The target was a DUF4252 domain-containing protein from Segatella salivae: MKRWLMLALVAFTCSVMFAQNNTDELISQYSKDKHVQYLRVPQFLLKAALTKLKSADAIELAQQVKGVRVLMLDNCGRHKRNSFRKDVNNLLTKGYQEFAKLKDADNDILVLAKGDEKLITEIGVLMTGEKGCKFAQITGEMNPKDISAMVETVMDM

The starting binder was a nanobody, numbered here sequentially along its chain: QVQLQESGGGLVQAGGSLRLSCAASGSISNALFMGWYRQAPGKEREFVAAILVDGDPFYADSVKGRFTISRDNAKNTVYLQMNSLKPEDTAVYYCAVLKAKSLMWAYWGQGTQVTVSS

Co-folded model of the target and the binder:
Amino acid sequence: MKRWLMLALVAFTCSVMFAQNNTDELISQYSKDKHVQYLRVPQFLLKAALTKLKSADAIELAQQVKGVRVLMLDNCGRHKRNSFRKDVNNLLTKGYQEFAKLKDADNDILVLAKGDEKLITEIGVLMTGEKGCKFAQITGEMNPKDISAMVETVMDM
Amino acid sequence: QVQLQESGGGLVQAGGSLRLSCAASGSISNALFMGWYRQAPGKEREFVAAILVDGDPFYADSVKGRFTISRDNAKNTVYLQMNSLKPEDTAVYYCAVLKAKSLMWAYWGQGTQVTVSS
Repeated sequence: MKRWLMLALVAFTCSVMFAQNNTDELISQYSKDKHVQYLRVPQFLLKAALTKLKSADAIELAQQVKGVRVLMLDNCGRHKRNSFRKDVNNLLTKGYQEFAKLKDADNDILVLAKGDEKLITEIGVLMTGEKGCKFAQITGEMNPKDISAMVETVMDM
Repeated sequence: QVQLQESGGGLVQAGGSLRLSCAASGSISNALFMGWYRQAPGKEREFVAAILVDGDPFYADSVKGRFTISRDNAKNTVYLQMNSLKPEDTAVYYCAVLKAKSLMWAYWGQGTQVTVSS
């Protein structure tokens, strides 16, 4: 085997490490920007808080969700927000499926899901408009039938 | 709708104490929690402490036993008492409110710098 072929394999693997392949990498990269507001809700806090709401939807969510992470890019420049939007859309080539796409007067909403017809492990919600860019990651062992309720609970719609 | 104002940051020697305050203007009646996050340069913003609507406090492992979160409902204010401070606690501390029906829409303060010298 030729030495340049081995170097090409190493270079190829290094190039893959710079692309975002999942929502964790996407959030980790963008959350370090001082203009990006980032909130991570630990599982123990999320479960305790949702249980205290005493609603059927909140209790069901608390049983299925392991974490919520939110990025708000409202204070970023247009180029950063556009780059983020493109990076989120690129996840559709990385094992995420478009669950829903909604448009209202002020916002475009994209819902991504990772998993299968029986179990969803990640939900991504991208909300973009002229006034902002926000993204939420929901992780857990979630029933696909409950995704709409989870998105509605995450979003103030 | 909610505006948050932090105060109480500063420079302190290791082993010292500081008390942070976060005053909220606007309605927080449907908040899941009010709390504190911190961010050191080049690192992601991390959870520090939160207090739920019923007063139950929660802490990151790194601050348990050293930090105490409390709330004064009459003043609409949350406090973070930070004792036994370490250089690793150096960060900008942000107050946050997360509302129950809007998990994507956290409200943040401007941040207050805490610097712990060795």

In the starting model, CDR1 and CDR2 lay against a target helix bearing Phe44, Leu45 and Lys52. The framework met the target strand around Leu39, while CDR3 reached a largely hydrophobic patch near its C-terminus. All structures and binding effects here are computed predictions, not experimental findings. Each candidate was built on the best design so far, the incumbent.

## Candidate 1

Changing phenylalanine 58 to leucine and leucine 103 to phenylalanine was predicted to make the binder far more potent. In CDR2, Leu58 kept the contacts with target Phe44, Leu45 and Ala48. In CDR3, Leu103 had touched only target Val154, whereas Phe103 also reached Val125, Met127, Lys134, Phe135, Ala136 and Met155. The ring plausibly filled this patch better, but the pose shifted and neither edit was tested alone. Both were kept.

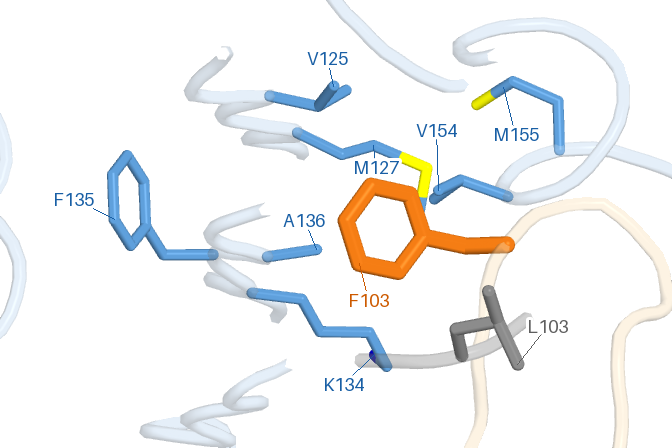
Leucine 103 to phenylalanine near target Met127, Phe135 and Val154, with the old binder overlaid on the new pose (old side chain gray, new orange, target residues blue). The close-ups each come from a single predicted structure, whose polar contacts are dashed; the description keeps to bonds found in a majority of the models.

## Candidate 2

The binder bearing aspartate 54 to glutamate fell far short of the incumbent in predicted binding. Asp54, in CDR2, had formed a salt bridge with target Lys52, which Glu54 only grazed. The charge was unchanged, so the extra methylene probably misplaced the carboxylate. Asp54 stayed.

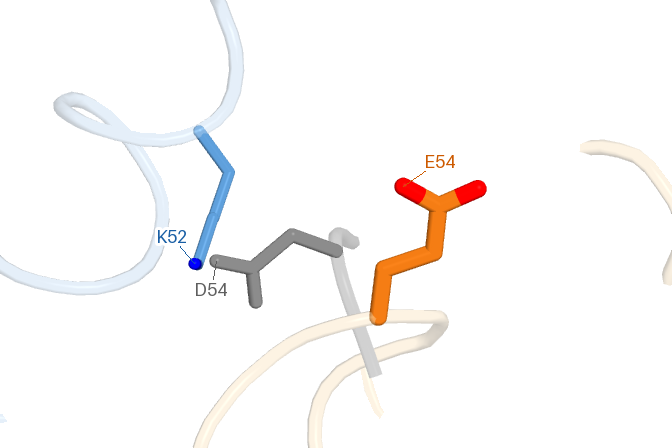
Aspartate 54 to glutamate, with target Lys52.

## Candidate 3

With tryptophan 105 changed to tyrosine, the complex was predicted to be tighter. This CDR3 residue kept target Lys134 but lost Met72, while binder Phe103 traded target Val125 and Met127 for Leu46 and Leu50. A smaller side chain may have let the loop settle, though the contacts gave no clear explanation. Tyr105 was kept.

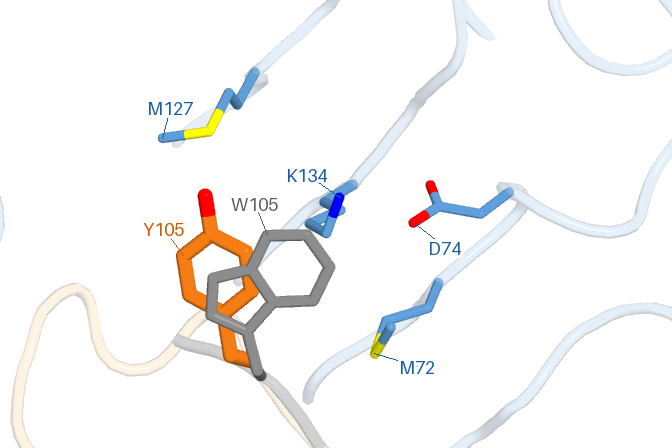
Tryptophan 105 to tyrosine, with target Met72 and Lys134.

## Candidate 4

With phenylalanine 33 changed to histidine, the modelled grip was far worse. Phe33, in CDR1, had rested against target Val41 and Leu45, and the variant could not be placed reliably. A polar ring was presumably a poor partner for these aliphatic side chains. The edit was dropped.

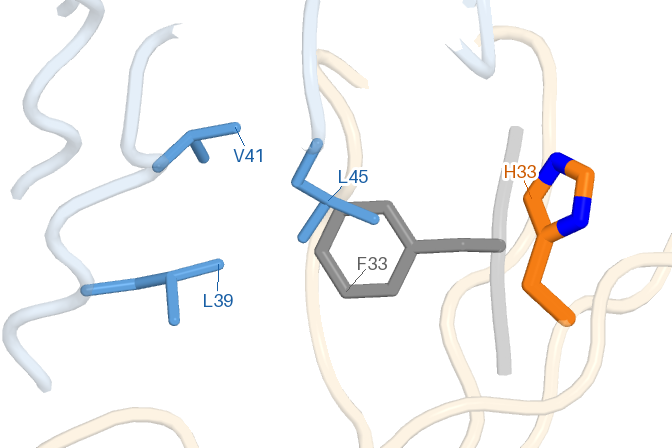
Phenylalanine 33 to histidine, with target Val41 and Leu45.

## Candidate 5

Changing phenylalanine 33 to serine and leucine 58 to phenylalanine left the binder far less potent in prediction. These positions had covered target Val41, Phe44 and Leu45, but no dependable binding mode now emerged. Losing the ring at 33 was the likelier cause, since the starting design had accommodated Phe58. Neither edit was kept.

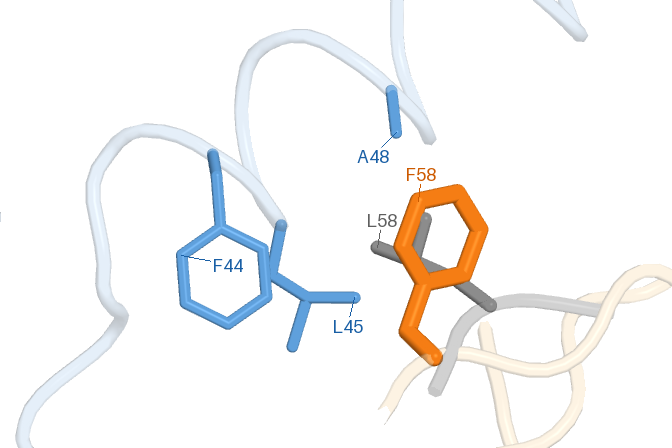
Leucine 58 to phenylalanine, with target Phe44, Leu45 and Ala48.

## Candidate 6

The binder bearing tyrosine 59 to arginine was predicted to perform like the incumbent. Both side chains at this CDR2 position only brushed target Phe44, so the new charge apparently had little to act on. Tyr59 remained.

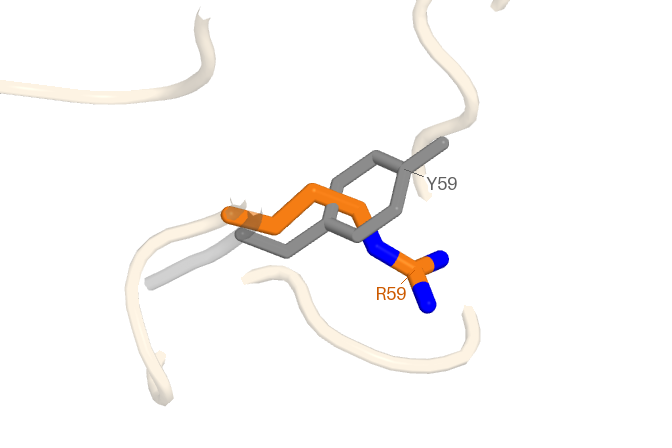
Tyrosine 59 to arginine, with no target residue near enough to draw.

## Candidate 7

The serine 102 to arginine variant formed a tighter predicted complex. This CDR3 residue moved its backbone hydrogen bond from target Val154 to Met155 and gained a salt bridge with target Asp104. Binder Phe103 also regained target Val125, Met127 and Lys134. A positive charge plausibly suited this acidic neighborhood, although the bridge did not persist in later models. Arg102 was kept.

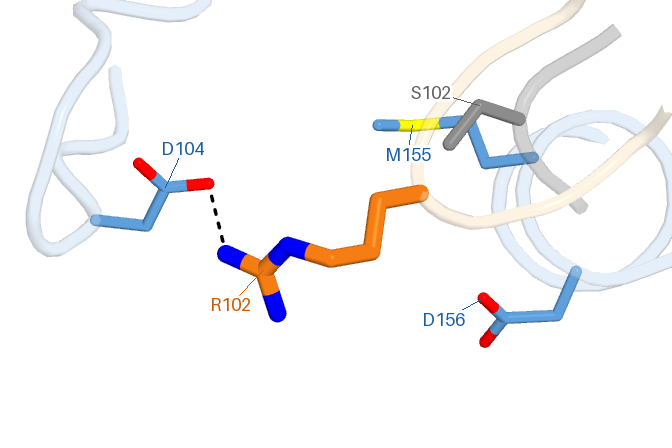
Serine 102 to arginine near target Asp104, Met155 and Asp156, with the old binder overlaid on the new pose.

## Candidate 8

With phenylalanine 103 changed to threonine, the binder was expected to grip worse. Thr103 still touched target Val125, Met127 and Lys134, but lost Phe135, Ala136 and the backbone hydrogen bond to Met155. It was probably too small and polar to fill the patch. Phe103 stayed.

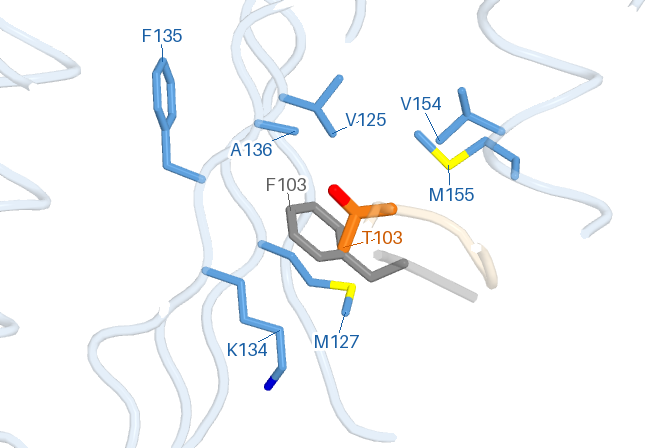
Phenylalanine 103 to threonine, with target Met127, Phe135, Ala136 and Met155.

## Candidate 9

Changing tyrosine 105 to threonine and alanine 106 to valine raised the predicted potency. In CDR3, Thr105 touched target Met72 and Lys134, as tyrosine had in the incumbent's model. Val106 kept target Leu39 and added Met72, and binder Met104 gained a backbone hydrogen bond to target Val154. Both new residues are beta-branched and may have steadied the loop, but their contributions could not be separated. Both were carried forward.

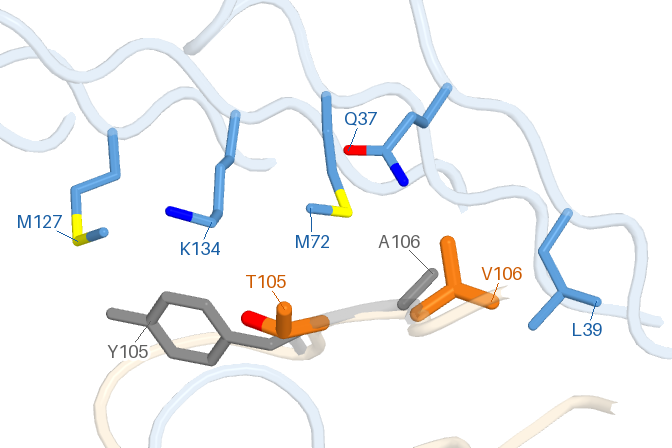
Tyrosine 105 to threonine and alanine 106 to valine, with target Leu39, Met72 and Lys134.

## Candidate 10

The binder bearing phenylalanine 33 to tryptophan and leucine 52 to isoleucine was predicted to underperform badly. Phe33 had met target Val41 and Leu45, and Leu52, in CDR2, had met target Ala48 and Lys52. The variant had no trustworthy placement. Either the larger ring or the altered branching could have spoiled the fit against the helix, and both were dropped.

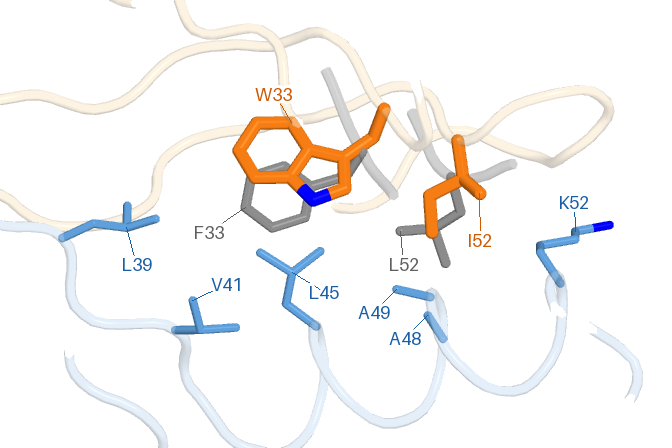
Phenylalanine 33 to tryptophan and leucine 52 to isoleucine, with target Val41, Leu45, Ala48 and Lys52.

## Candidate 11

With asparagine 30 changed to tryptophan and phenylalanine 103 to leucine, the modelled complex was far weaker. Position 30, in CDR1, made no lasting contact before or after. Leu103 kept most of the ring's partners but lost target Val154, as did the backbone hydrogen bond from binder Met104. Leucine may have filled the patch less well, but these modest changes did not explain so large a drop, and Trp30 could have contributed. Neither was kept.

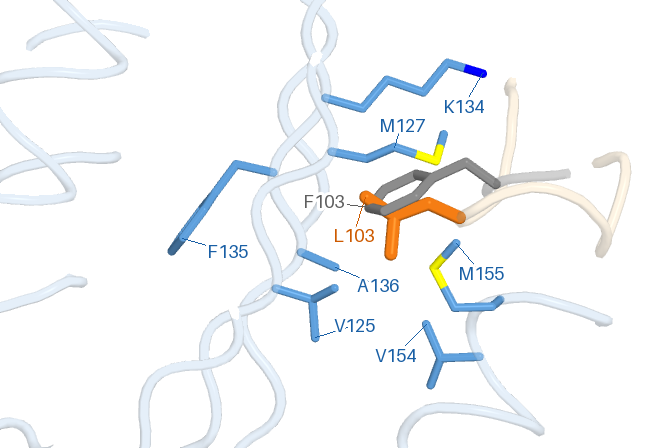
Phenylalanine 103 to leucine, with target Met127, Phe135, Val154 and Met155.

## Candidate 12

With arginine 102 changed to leucine, the predicted grip was worse. The backbone hydrogen bond to target Met155 disappeared, and Leu102 only skimmed target Met127. Binder Phe103 also lost target Met127 and Lys134. An uncharged, greasy side chain here seemed to unseat the loop. Arg102 stayed.

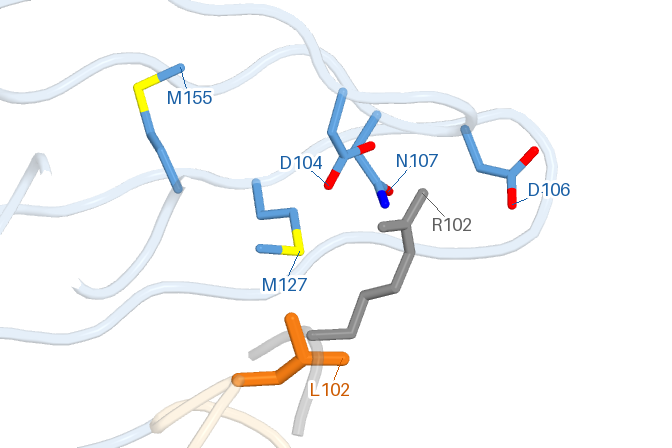
Arginine 102 to leucine, with target Asp104, Met127 and Met155.

## Candidate 13

Changing alanine 100 to methionine and methionine 104 to glutamine lowered the predicted potency. In CDR3, Met100 still touched target Met157 but lost the backbone hydrogen bond to it. Gln104 kept target Val70 but lost both packing and backbone bonding with Val154. Bulk at 100 or polarity at 104 may have loosened the hold on the target's C-terminus. Both were dropped.

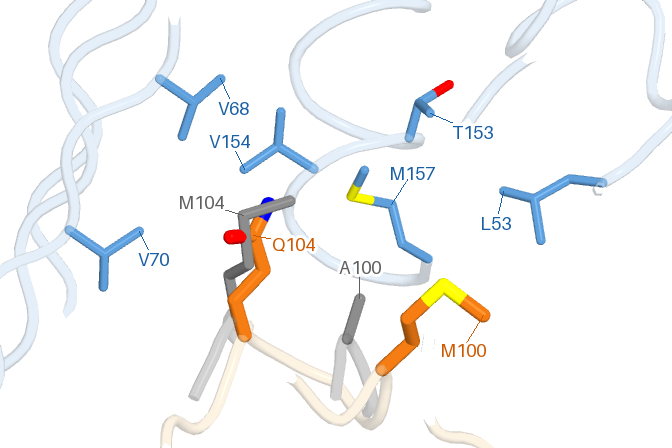
Alanine 100 to methionine and methionine 104 to glutamine, with target Val70, Val154 and Met157.

## Candidate 14

The binder bearing arginine 102 to lysine matched the incumbent in predicted binding. Lys102 preserved the backbone hydrogen bond to target Met155. Given the serine and leucine results, this suggested that a long, positive side chain mattered more than arginine itself. Arg102 remained.

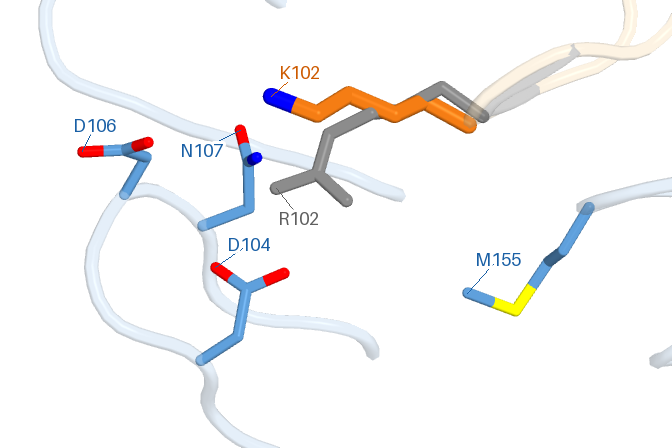
Arginine 102 to lysine, with target Asp104, Asp106 and Met155.

## Candidate 15

The aspartate 54 to serine variant formed a far weaker predicted complex. The salt bridge to target Lys52 vanished, Ser54 found no stable partner, and binder Phe33, Phe47 and Leu52 also lost contacts. Together with the glutamate result, this implied that both charge and length mattered. Asp54 stayed.

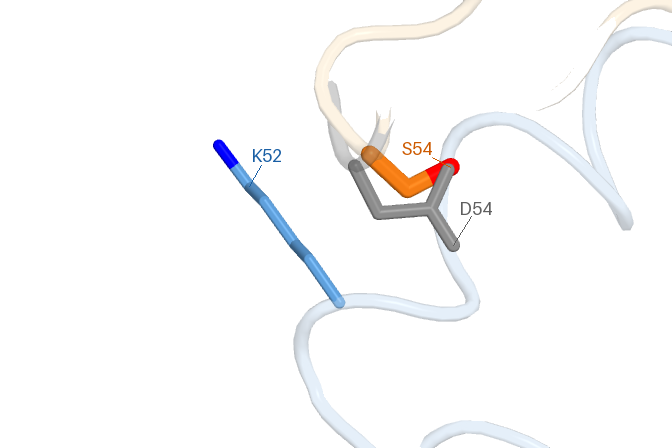
Aspartate 54 to serine, with target Lys52.

## Candidate 16

With tyrosine 59 changed to alanine, the modelled grip was about the same. Ala59, like tyrosine, hardly met target Phe44, and binder Leu58 lost target Ala48 at no evident cost. The side chain at 59 appeared dispensable for the interface, and the incumbent stood.

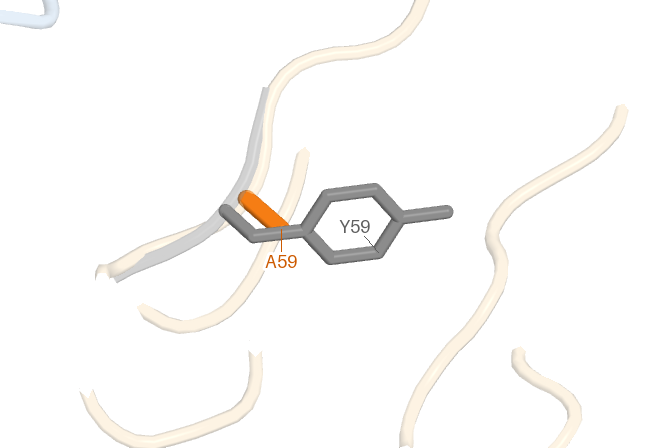
Tyrosine 59 to alanine, with no target residue near enough to draw.

## The best design and what the target wants

Candidate 9 was the best overall, with a confidently modelled interface and far better predicted binding than the start. Its accumulated changes were Leu58, Arg102, Phe103, Thr105 and Val106.

Its sequence was: QVQLQESGGGLVQAGGSLRLSCAASGSISNALFMGWYRQAPGKEREFVAAILVDGDPLYADSVKGRFTISRDNAKNTVYLQMNSLKPEDTAVYYCAVLKAKRFMTVYWGQGTQVTVSS

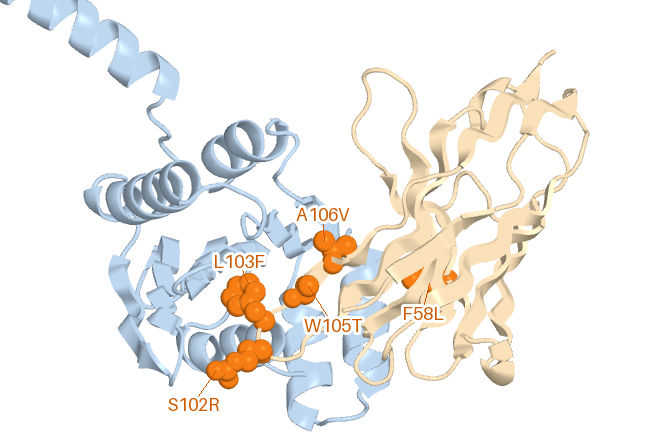
The final complex, with the target pale blue, the binder pale orange and side chains that differ from the start as orange spheres.

Along the target helix, the predictions favored binder Phe33 against target Val41 and Leu45, and a short acidic side chain, Asp54, against target Lys52. Binder Phe47, Leu52 and Leu58 supplied the surrounding hydrophobic contacts, while position 59 tolerated very different residues.

In CDR3, the predictions favored arginine or lysine at 102, phenylalanine at 103 to fill the hydrophobic patch, and the compact pair Thr105 and Val106 over target Met72. Binder Ala100, Arg102, Phe103 and Met104 held the target's C-terminus through backbone hydrogen bonds.

The models argued against altering Asp54's length or charge, and against leucine at 102 or threonine at 103. Every candidate that replaced Phe33 also fared far worse, though only histidine was tested alone.